The target is the bacterial V/A-type H+-transporting ATPase subunit F.

Target sequence: MKMFLISDNTDTLTGMRLAGIEGIVLHQREEVLERLKQLIEDKDIGIILITELLAEKIRDELKEIRLSTATPIIVEIPDRHGSRRPLDFITGYIRESIGIKI

Starting binder sequence: MESEEEKEKRKRKREQLIDNLLAAAELIGKSIKKGEKKFEELRKNAGGGDDDDDKKLLRIFAEVVAIFKYVKKELLELAEILMKQQ

The two are predicted to dock like this:
């Protein structure tokens, strides 16, 4: 399985490429959604990394994807000036995949 | 009341998610090792003439490695939580 990055900035992409991770820089909600649909269909991609700024633009769609499929795993990552809330996506996976209240 | 078919579907989804989380954590672990090796190589270049662009690149890469260590830890914790559920 591979990882793929969707980033709002070039610094994150540069760092991920040095670690051997493919990625793209996008800024528009519609571009992110279109690319995400393509990545979900790619059986080689098991992890999608997305910066928190972009994740916020598609919050409702991320919830739907997490509910509907176990792969790829969508991980929200902080950018250099972003939020400190990586736990929010983990909690979302628990709620969406199990369908329970907490 | 949940039917047997619905119960089995939910169980399969949870098992698949657990397997994927463990595989993802392993993949991230390999990326951490690769990144640490690249970081060592970048520090070697700094020994002769350090400038601001080299320091920025080292910082960016150190931040990426730290993100991956955190994500790996969180994925393993999520897998553990799901394995303890029922």
């Amino acid at each position: 399985m591979k990882m793929f990055l969707i980033s709002d900035n070039t610094d994150t992409l540069t760092g991920m490429r040095l670690a051997g991770i493919e990625g793209i820089v996008l800024h528009q909600r519609e571009e992110v959604l279109e690319r995400l649909k393509q990545l979900i269909e790619d059986k080689d991609i098991g992890i999608i990394l997305i910066t928190e700024l972009l994740a916020e633009k598609i919050r409702d769609e991320l919830k739907e994807i997490r509910l509907s499929t176990a792969t790829p795993i969508i991980v929200e990552i902080p950018d250099r000036h972003g939020s400190r809330r990586p736990l929010d996506f983990i909690t979302g996976y628990i709620r969406e995949s199990i369908g329970i209240k907490i | 009341m949940e039917s047997e078919e619905e119960k089995e579907k939910r169980k399969r989804k949870r098992e698949q998610l657990i397997d994927n989380l463990l595989a993802a954590a392993e993949l991230i672990g390999k990326s951490i090792k690769k990144g640490e090796k690249k970081f060592e190589e970048l520090r070697k270049n700094a020994g002769g003439g350090d400038d601001d662009d080299d320091k920025k690149l080292l910082r960016i890469f150190a931040e990426v490695v730290a993100i991956f260590k955190y994500v790996k830890k969180e994925l393993l914790e999520l897998a553990e939580i799901l394995m303890k559920q029922q």

All structures and outcomes here come from computational prediction, and none is measured in an experiment.

## Mutant 1

The first swap is F to L at position 68, in the binder's second helix, where the ring rests against target M16, I21 and L49. It is predicted to make the binder stronger than the starting design, and the mutant becomes the reference. L68 keeps M16 and I21 but loses L49, while binder S31 gains target I21. The smaller hydrophobic side chain probably fits this greasy patch more easily.

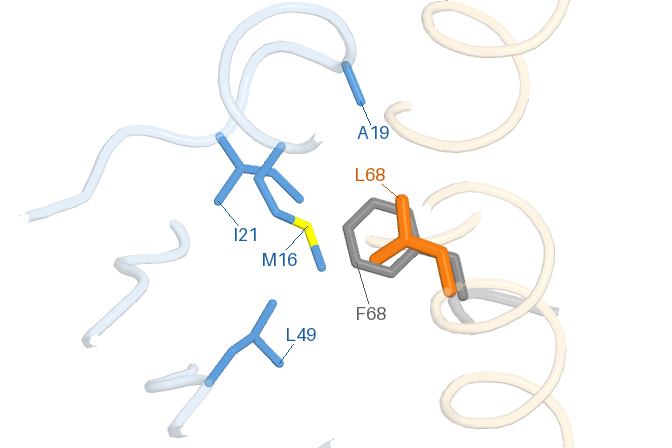
F to L at position 68 beside target M16, A19, I21 and L49, with the old side chain gray, the new one orange and target residues blue. Throughout, dashed lines are the polar contacts of just the one model drawn; the description keeps to bonds found in a majority of the models.

## Mutant 2

K to R at position 34 alters a first-helix residue that touches target A19. The variant is predicted to perform on par with the reference and is not kept. R34 also reaches target G20, but neither target residue offers a charged partner, which may be why the two basic side chains are interchangeable.

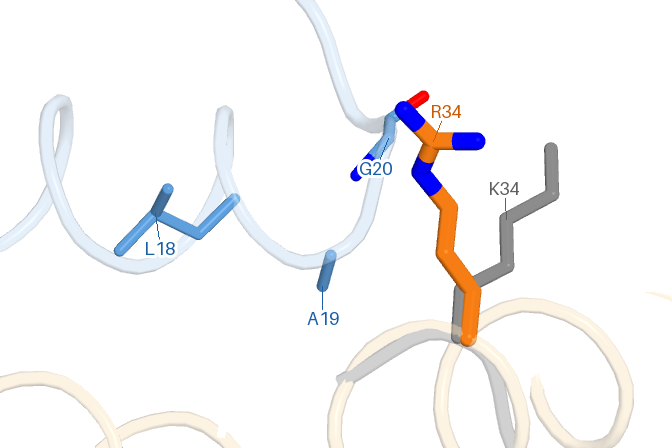
K to R at position 34, with target L18, A19 and G20.

## Mutant 3

L to E at position 75 replaces a second-helix leucine that only grazes target I73 and V75. Predicted affinity stays about the same, and the reference stands. E75 lies against target V75, while binder A23 and I28 lose target M1 and I47, respectively. The position may be open enough to keep the charge solvated.

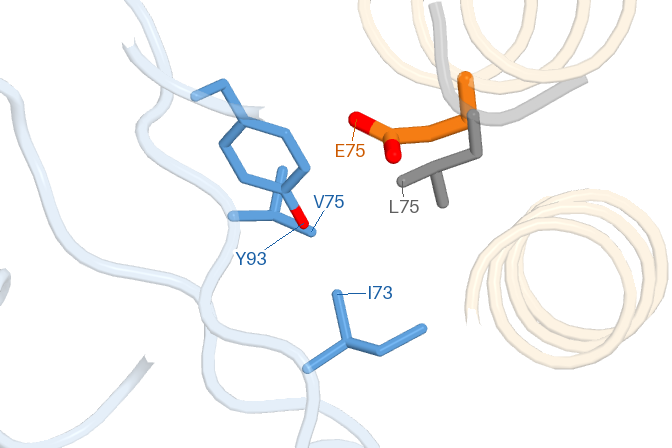
L to E at position 75, with target I73, V75 and Y93.

## Mutant 4

This mutant combines S to W at position 31 with K to Y at position 56. Binder S31 touches target I21, and K56 brushes target D11. The pair leaves a much weaker predicted binder and is discarded. W31 spreads over target M3, A19, G20 and I21, and Y56 hydrogen-bonds to D11, but binder R14 and A23 lose target I98 and M1. The tryptophan may crowd the interface, although losing a positive charge near D11 could also matter.

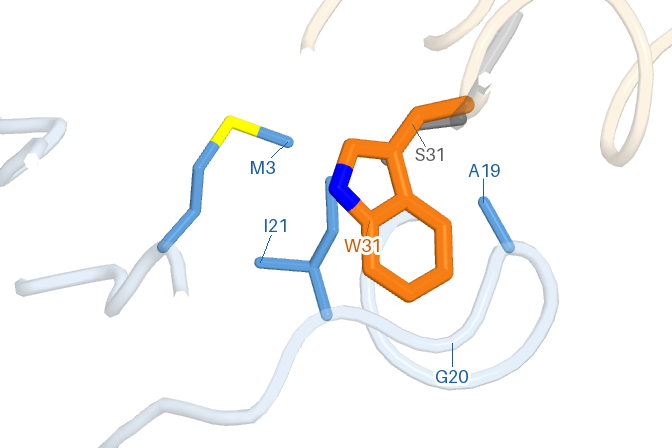
S to W at position 31, with target M3, A19, G20 and I21.

## Mutant 5

I to K at position 28 accompanies F to W at position 61. The isoleucine sits against target M3 and I47, and the phenylalanine against target L18. The variant performs far worse than the reference in the prediction and is dropped. It cannot be placed reliably on the target, so its contacts are unknown. A charge in a hydrophobic patch and an oversized ring are both plausible causes.

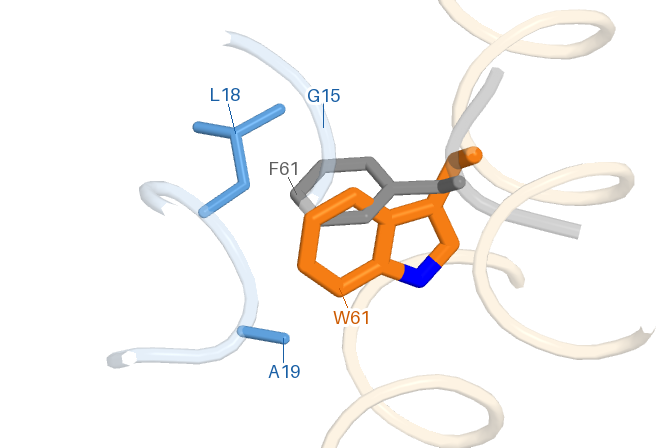
F to W at position 61, with target G15, L18 and A19.

## Mutant 6

L to I at position 78 reshapes a second-helix side chain lying on target I90, Y93 and I94. Predicted affinity is essentially unchanged, and the swap is not adopted. I78 keeps the same partners. Binder E77 and I81 gain target I90 and I94, while R14 loses I98. This nonpolar surface seems to accept either isomer.

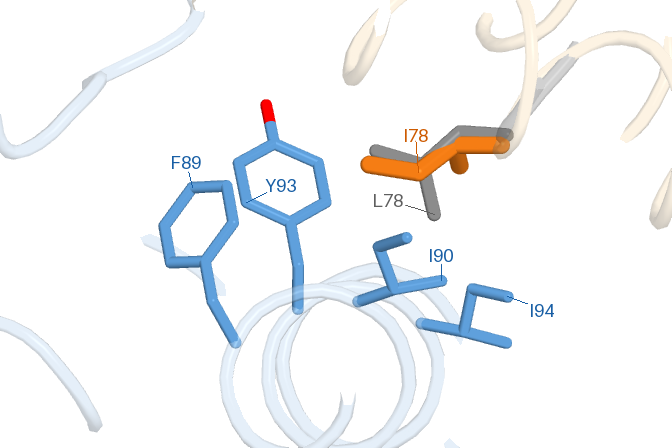
L to I at position 78, with target F89, I90, Y93 and I94.

## Mutant 7

L to R at position 68 replaces the leucine that contacts target M16 and I21. The swap is expected to leave the binder far weaker, so L68 stays. No dependable bound arrangement emerges. Arginine would probably bury a charge among nonpolar side chains, at a site that accommodates phenylalanine and favors leucine.

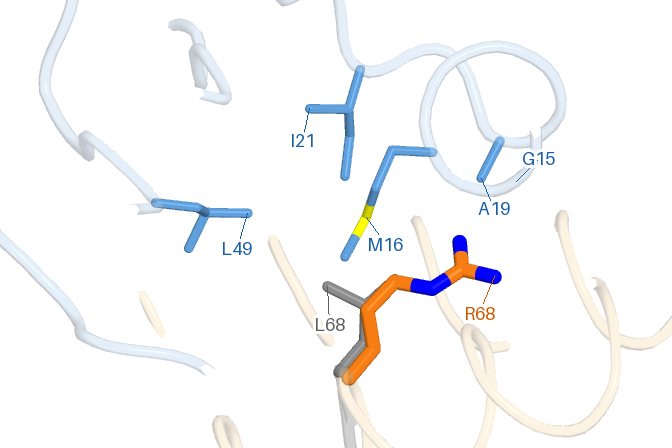
L to R at position 68, with target G15, M16, A19, I21 and L49.

## Mutant 8

N to A at position 20 shortens a first-helix residue that touches target I73 and hydrogen-bonds to the backbone of target A70. The variant is predicted to outperform the reference and replaces it. A20 keeps I73 without the hydrogen bond. Binder I81 gains target I94, while R14 and A23 lose I98 and M1. Alanine favors helices and suits a nonpolar neighbor, which may outweigh the lost bond.

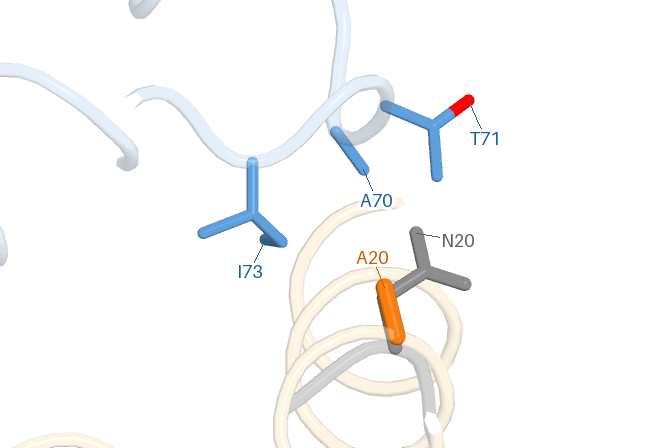
N to A at position 20, with target A70, T71 and I73.

## Mutant 9

G to A at position 35 adds a methyl group where the first helix skims target A19. Predicted affinity holds level, and the reference is unchanged. A35 makes fuller contact with A19, but the added surface is probably too small to matter.

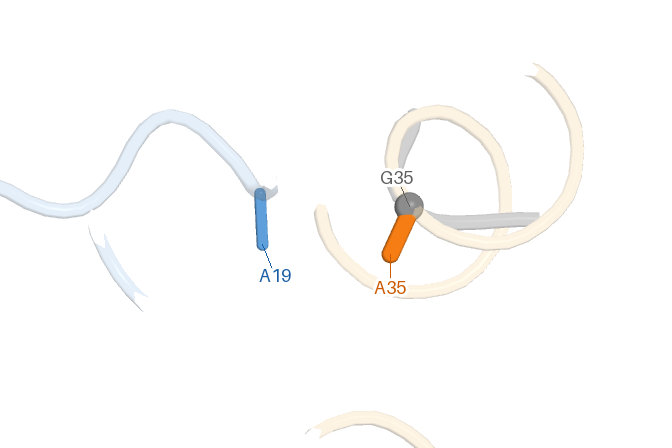
G to A at position 35, with target A19.

## Mutant 10

Q to A at position 16 trims a first-helix residue in marginal contact with target A70. The result is an equally good predicted binder, and the swap is set aside. A16 remains at the fringe of A70, suggesting that the glutamine contributes little.

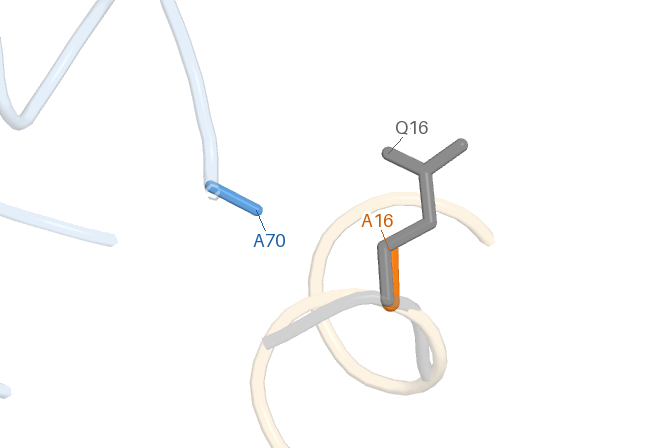
Q to A at position 16, with target A70.

## Mutant 11

L to W at position 27 enlarges a first-helix residue nestled against target M1, K2, M3 and I47. The variant is predicted to perform worse than the reference and is not kept. W27 retains only M1, although binder F61 gains target G15. The rigid indole apparently cannot settle into the space that leucine fills.

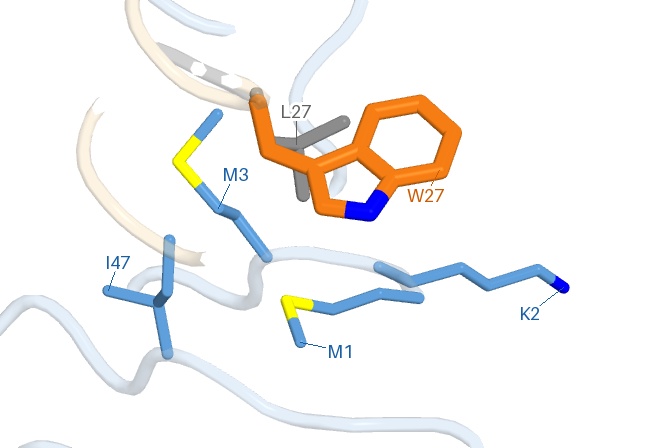
L to W at position 27, with target M1, K2, M3 and I47.

## Mutant 12

K to R at position 34 returns, now with Q to I at position 85. Binder K34 touches target A19, and Q85, near the binder's end, just reaches target I98. Predicted affinity stays about the same, and neither swap is retained. R34 again adds target G20, while I85 only grazes target I94. Binder R10, K13 and F61 gain contacts, but a salt bridge from binder E63 to target R80 disappears. Both swapped positions appear peripheral.

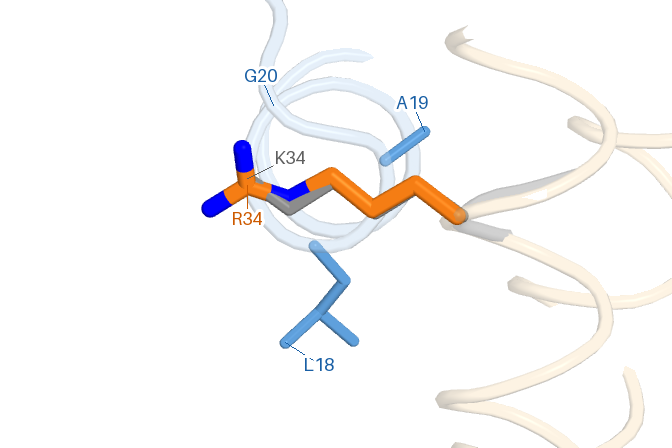
K to R at position 34, with target L18, A19 and G20.

## Mutant 13

L to A at position 21 is paired with E to L at position 74. Binder L21 rests on target I73, and E74 on target F89 and I90. Together the swaps give a stronger predicted binder, which becomes the reference.

L74 keeps F89 and I90 and adds target P86. A21 largely withdraws from I73, which binder L17 now contacts. Binder R10 and K13 gain target I98 and A70, while L78 loses Y93. Replacing a carboxylate with leucine on a hydrophobic helix is a plausible benefit, but neither swap is tested alone.

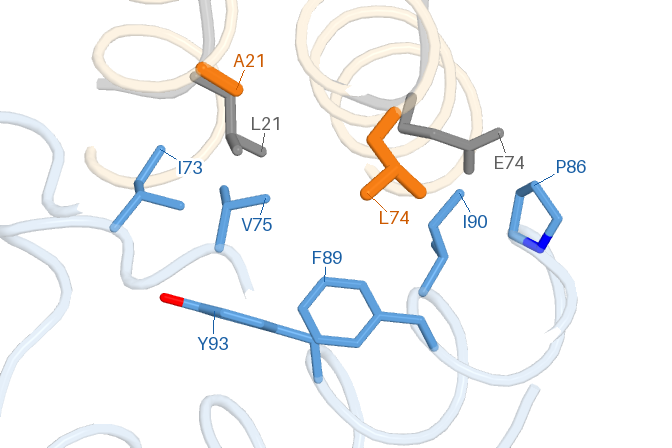
E to L at position 74 and L to A at position 21, with target I73, V75, P86, F89, I90 and Y93.

## Mutant 14

S to A at position 31 comes with D to E at position 53. Binder S31 touches target I21, whereas D53 has no consistent partner. The variant is predicted to match the reference, which stays in place. A31 keeps I21, and E53 also lacks a steady contact. Binder I28 gains target I47, and I67 loses M16. Both swaps are conservative and probably disturb little.

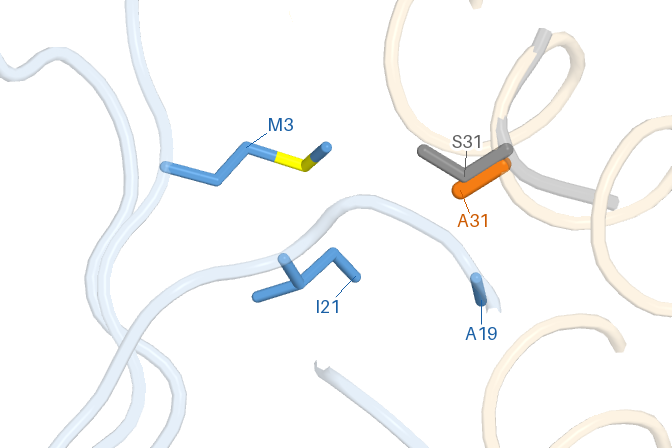
S to A at position 31, with target M3, A19 and I21.

## Mutant 15

The swaps are A to V at position 21, I to V at position 60, L to A at position 74 and L to D at position 78. Binder A21 grazes target I73, and I60 touches D11. L74 covers target P86, F89 and I90, and L78 covers I90 and I94. Predicted affinity goes down, and the mutant is discarded.

V21 and V60 keep their predecessors' contacts, but A74 only brushes target L87, and D78 hydrogen-bonds to target T91. Binder Y70 gains target R85 and L87, while K13 loses R66, T69 and A70. Stripping both leucines from the hydrophobic helix is a likely cause, though no swap is isolated.

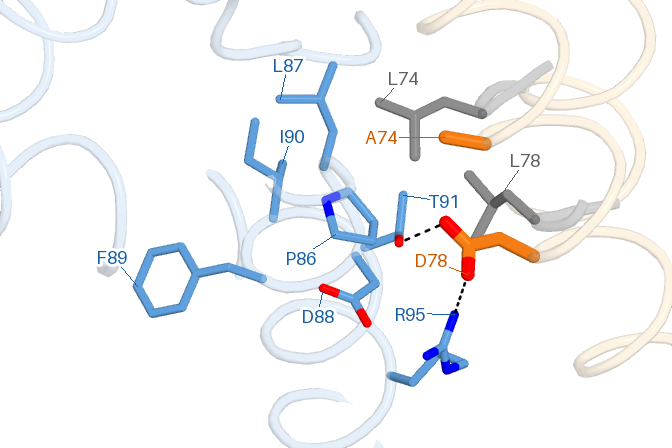
L to A at position 74 and L to D at position 78, with target residues including P86, L87, F89, I90 and T91.

## Mutant 16

A to L at position 24 joins I to F at position 60. Binder A24 faces target I47, and I60 faces target D11. The swaps are predicted to leave the binder much weaker and are dropped. L24 reaches target M1, G46, I47 and I73, and F60 stays on D11. However, binder A20 loses I73, and A23 and L27 lose M1. The leucine may wedge the first helix away, although the phenylalanine could share responsibility.

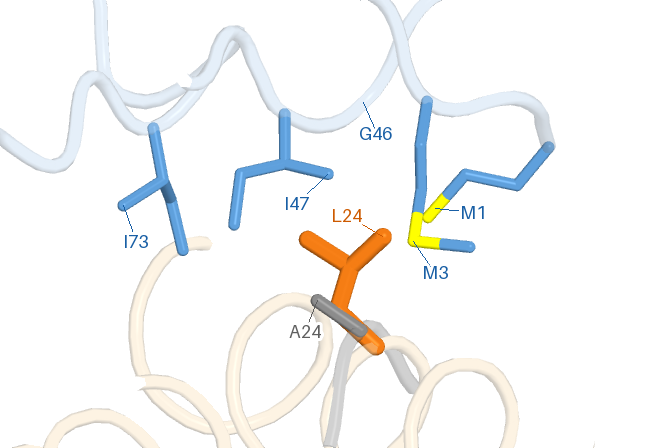
A to L at position 24, with target M1, M3, G46, I47 and I73.

## Mutant 17

S to A at position 31, next to target I21, now appears alone. The variant performs on par with the reference in the prediction, and serine is retained. A31 keeps I21, and binder I28 again gains target I47. The hydroxyl seems dispensable, with either small residue fitting.

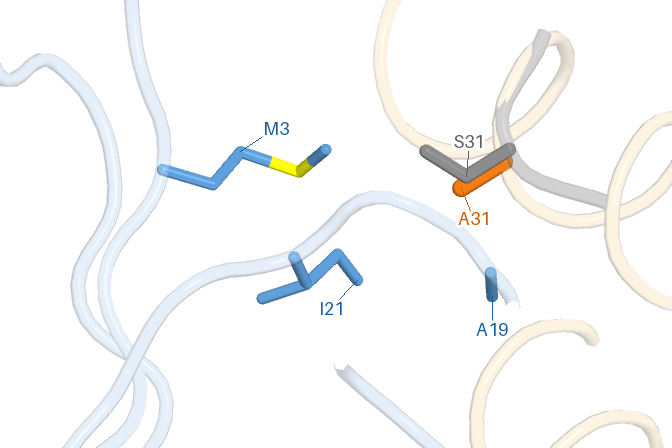
S to A at position 31, with target M3, A19 and I21.

## Mutant 18

This mutant carries Q to A at position 16, F to A at position 61, I to T at position 67 and E to M at position 77. Binder Q16 skims target A70, and F61 covers G15, L18 and A19. I67 touches target M16 and I77, and E77 touches I90. Predicted affinity goes up, and all four swaps enter the reference.

A16 stays marginal, A61 only grazes L18, T67 keeps I77, and M77 lies against target P86 and L87. Binder L17, I28 and I60 gain target A70, I47 and T14, respectively. Methionine may suit its nonpolar neighbors better than glutamate, and the smaller residues may let the helices settle closer. No single swap can be credited, although the one at position 16 is neutral by itself in mutant 10.

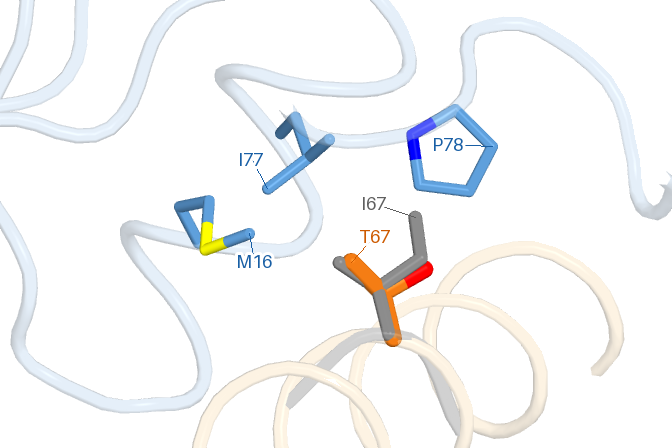
I to T at position 67, with target M16, I77 and P78.

## Mutant 19

Y to N at position 70 removes a second-helix ring that lies on target P78 and S83. The swap leaves an equally good predicted binder and is not adopted. N70 has no lasting partner, and binder M77 shifts from target L87 to I90. The ring's contacts with this loop appear to be expendable.

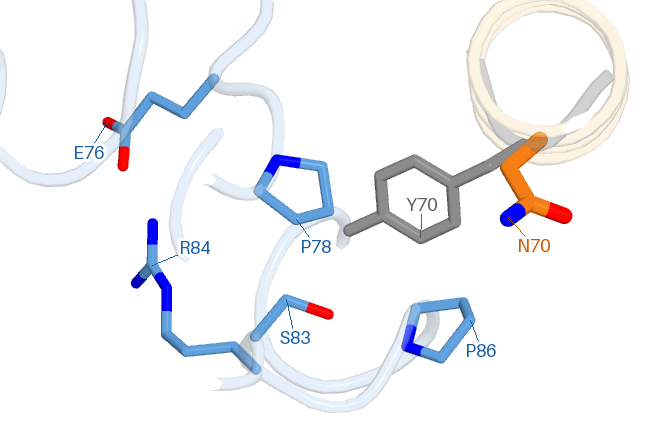
Y to N at position 70, with target E76, P78, S83, R84 and P86.

## Final design and target preferences

The best design is mutant 18, which also inherits the swaps of mutants 1, 8 and 13. It is predicted to bind far better than the starting design, with a confidently modelled interface.

Final binder sequence: MESEEEKEKRKRKREALIDAALAAAELIGKSIKKGEKKFEELRKNAGGGDDDDDKKLLRIAAEVVATLKYVKKLLLMLAEILMKQQ

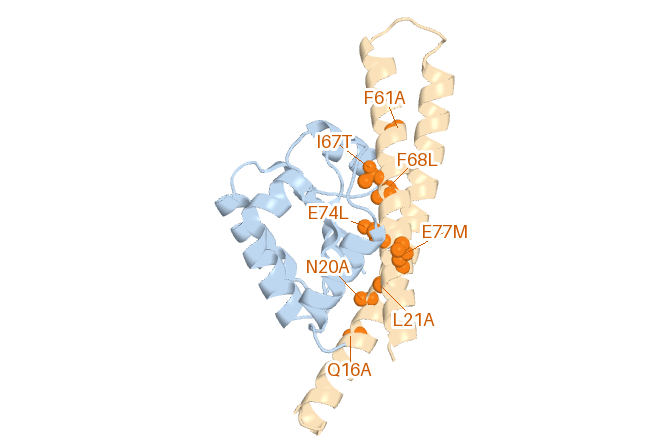
The final complex, with the target pale blue, the binder pale orange and side chains that differ from the start as orange spheres.

The predictions favor a largely hydrophobic interface with side chains sized to fit. The clearest single-swap evidence supports leucine at binder position 68 against target M16 and I21, leucine at 27 against M1, K2 and M3, and alanine at 20 against I73. Combined swaps suggest keeping I28 on target M3 and I47, and small residues at 24 and 31.

Along the target helix from P86 to I94, the favored design presents nonpolar L74, M77 and L78, with isoleucine also acceptable at 78. It has alanine at 21 and 61 and threonine at 67, though their individual value is unresolved. Binder K13 hydrogen-bonds to the backbone of target R66, L67 and S97, and K56 forms a salt bridge with D11, but neither lysine is tested alone. Positions 16, 34, 35, 70 and 75 tolerate the swaps tried.

The predictions argue against arginine at 68 and tryptophan at 27. Less directly, they disfavor charge at 28 or 78 and added bulk at 24, 31, 60 or 61. Extra contacts or hydrogen bonds do not by themselves raise predicted affinity, and a smaller side chain that fits can be the better choice.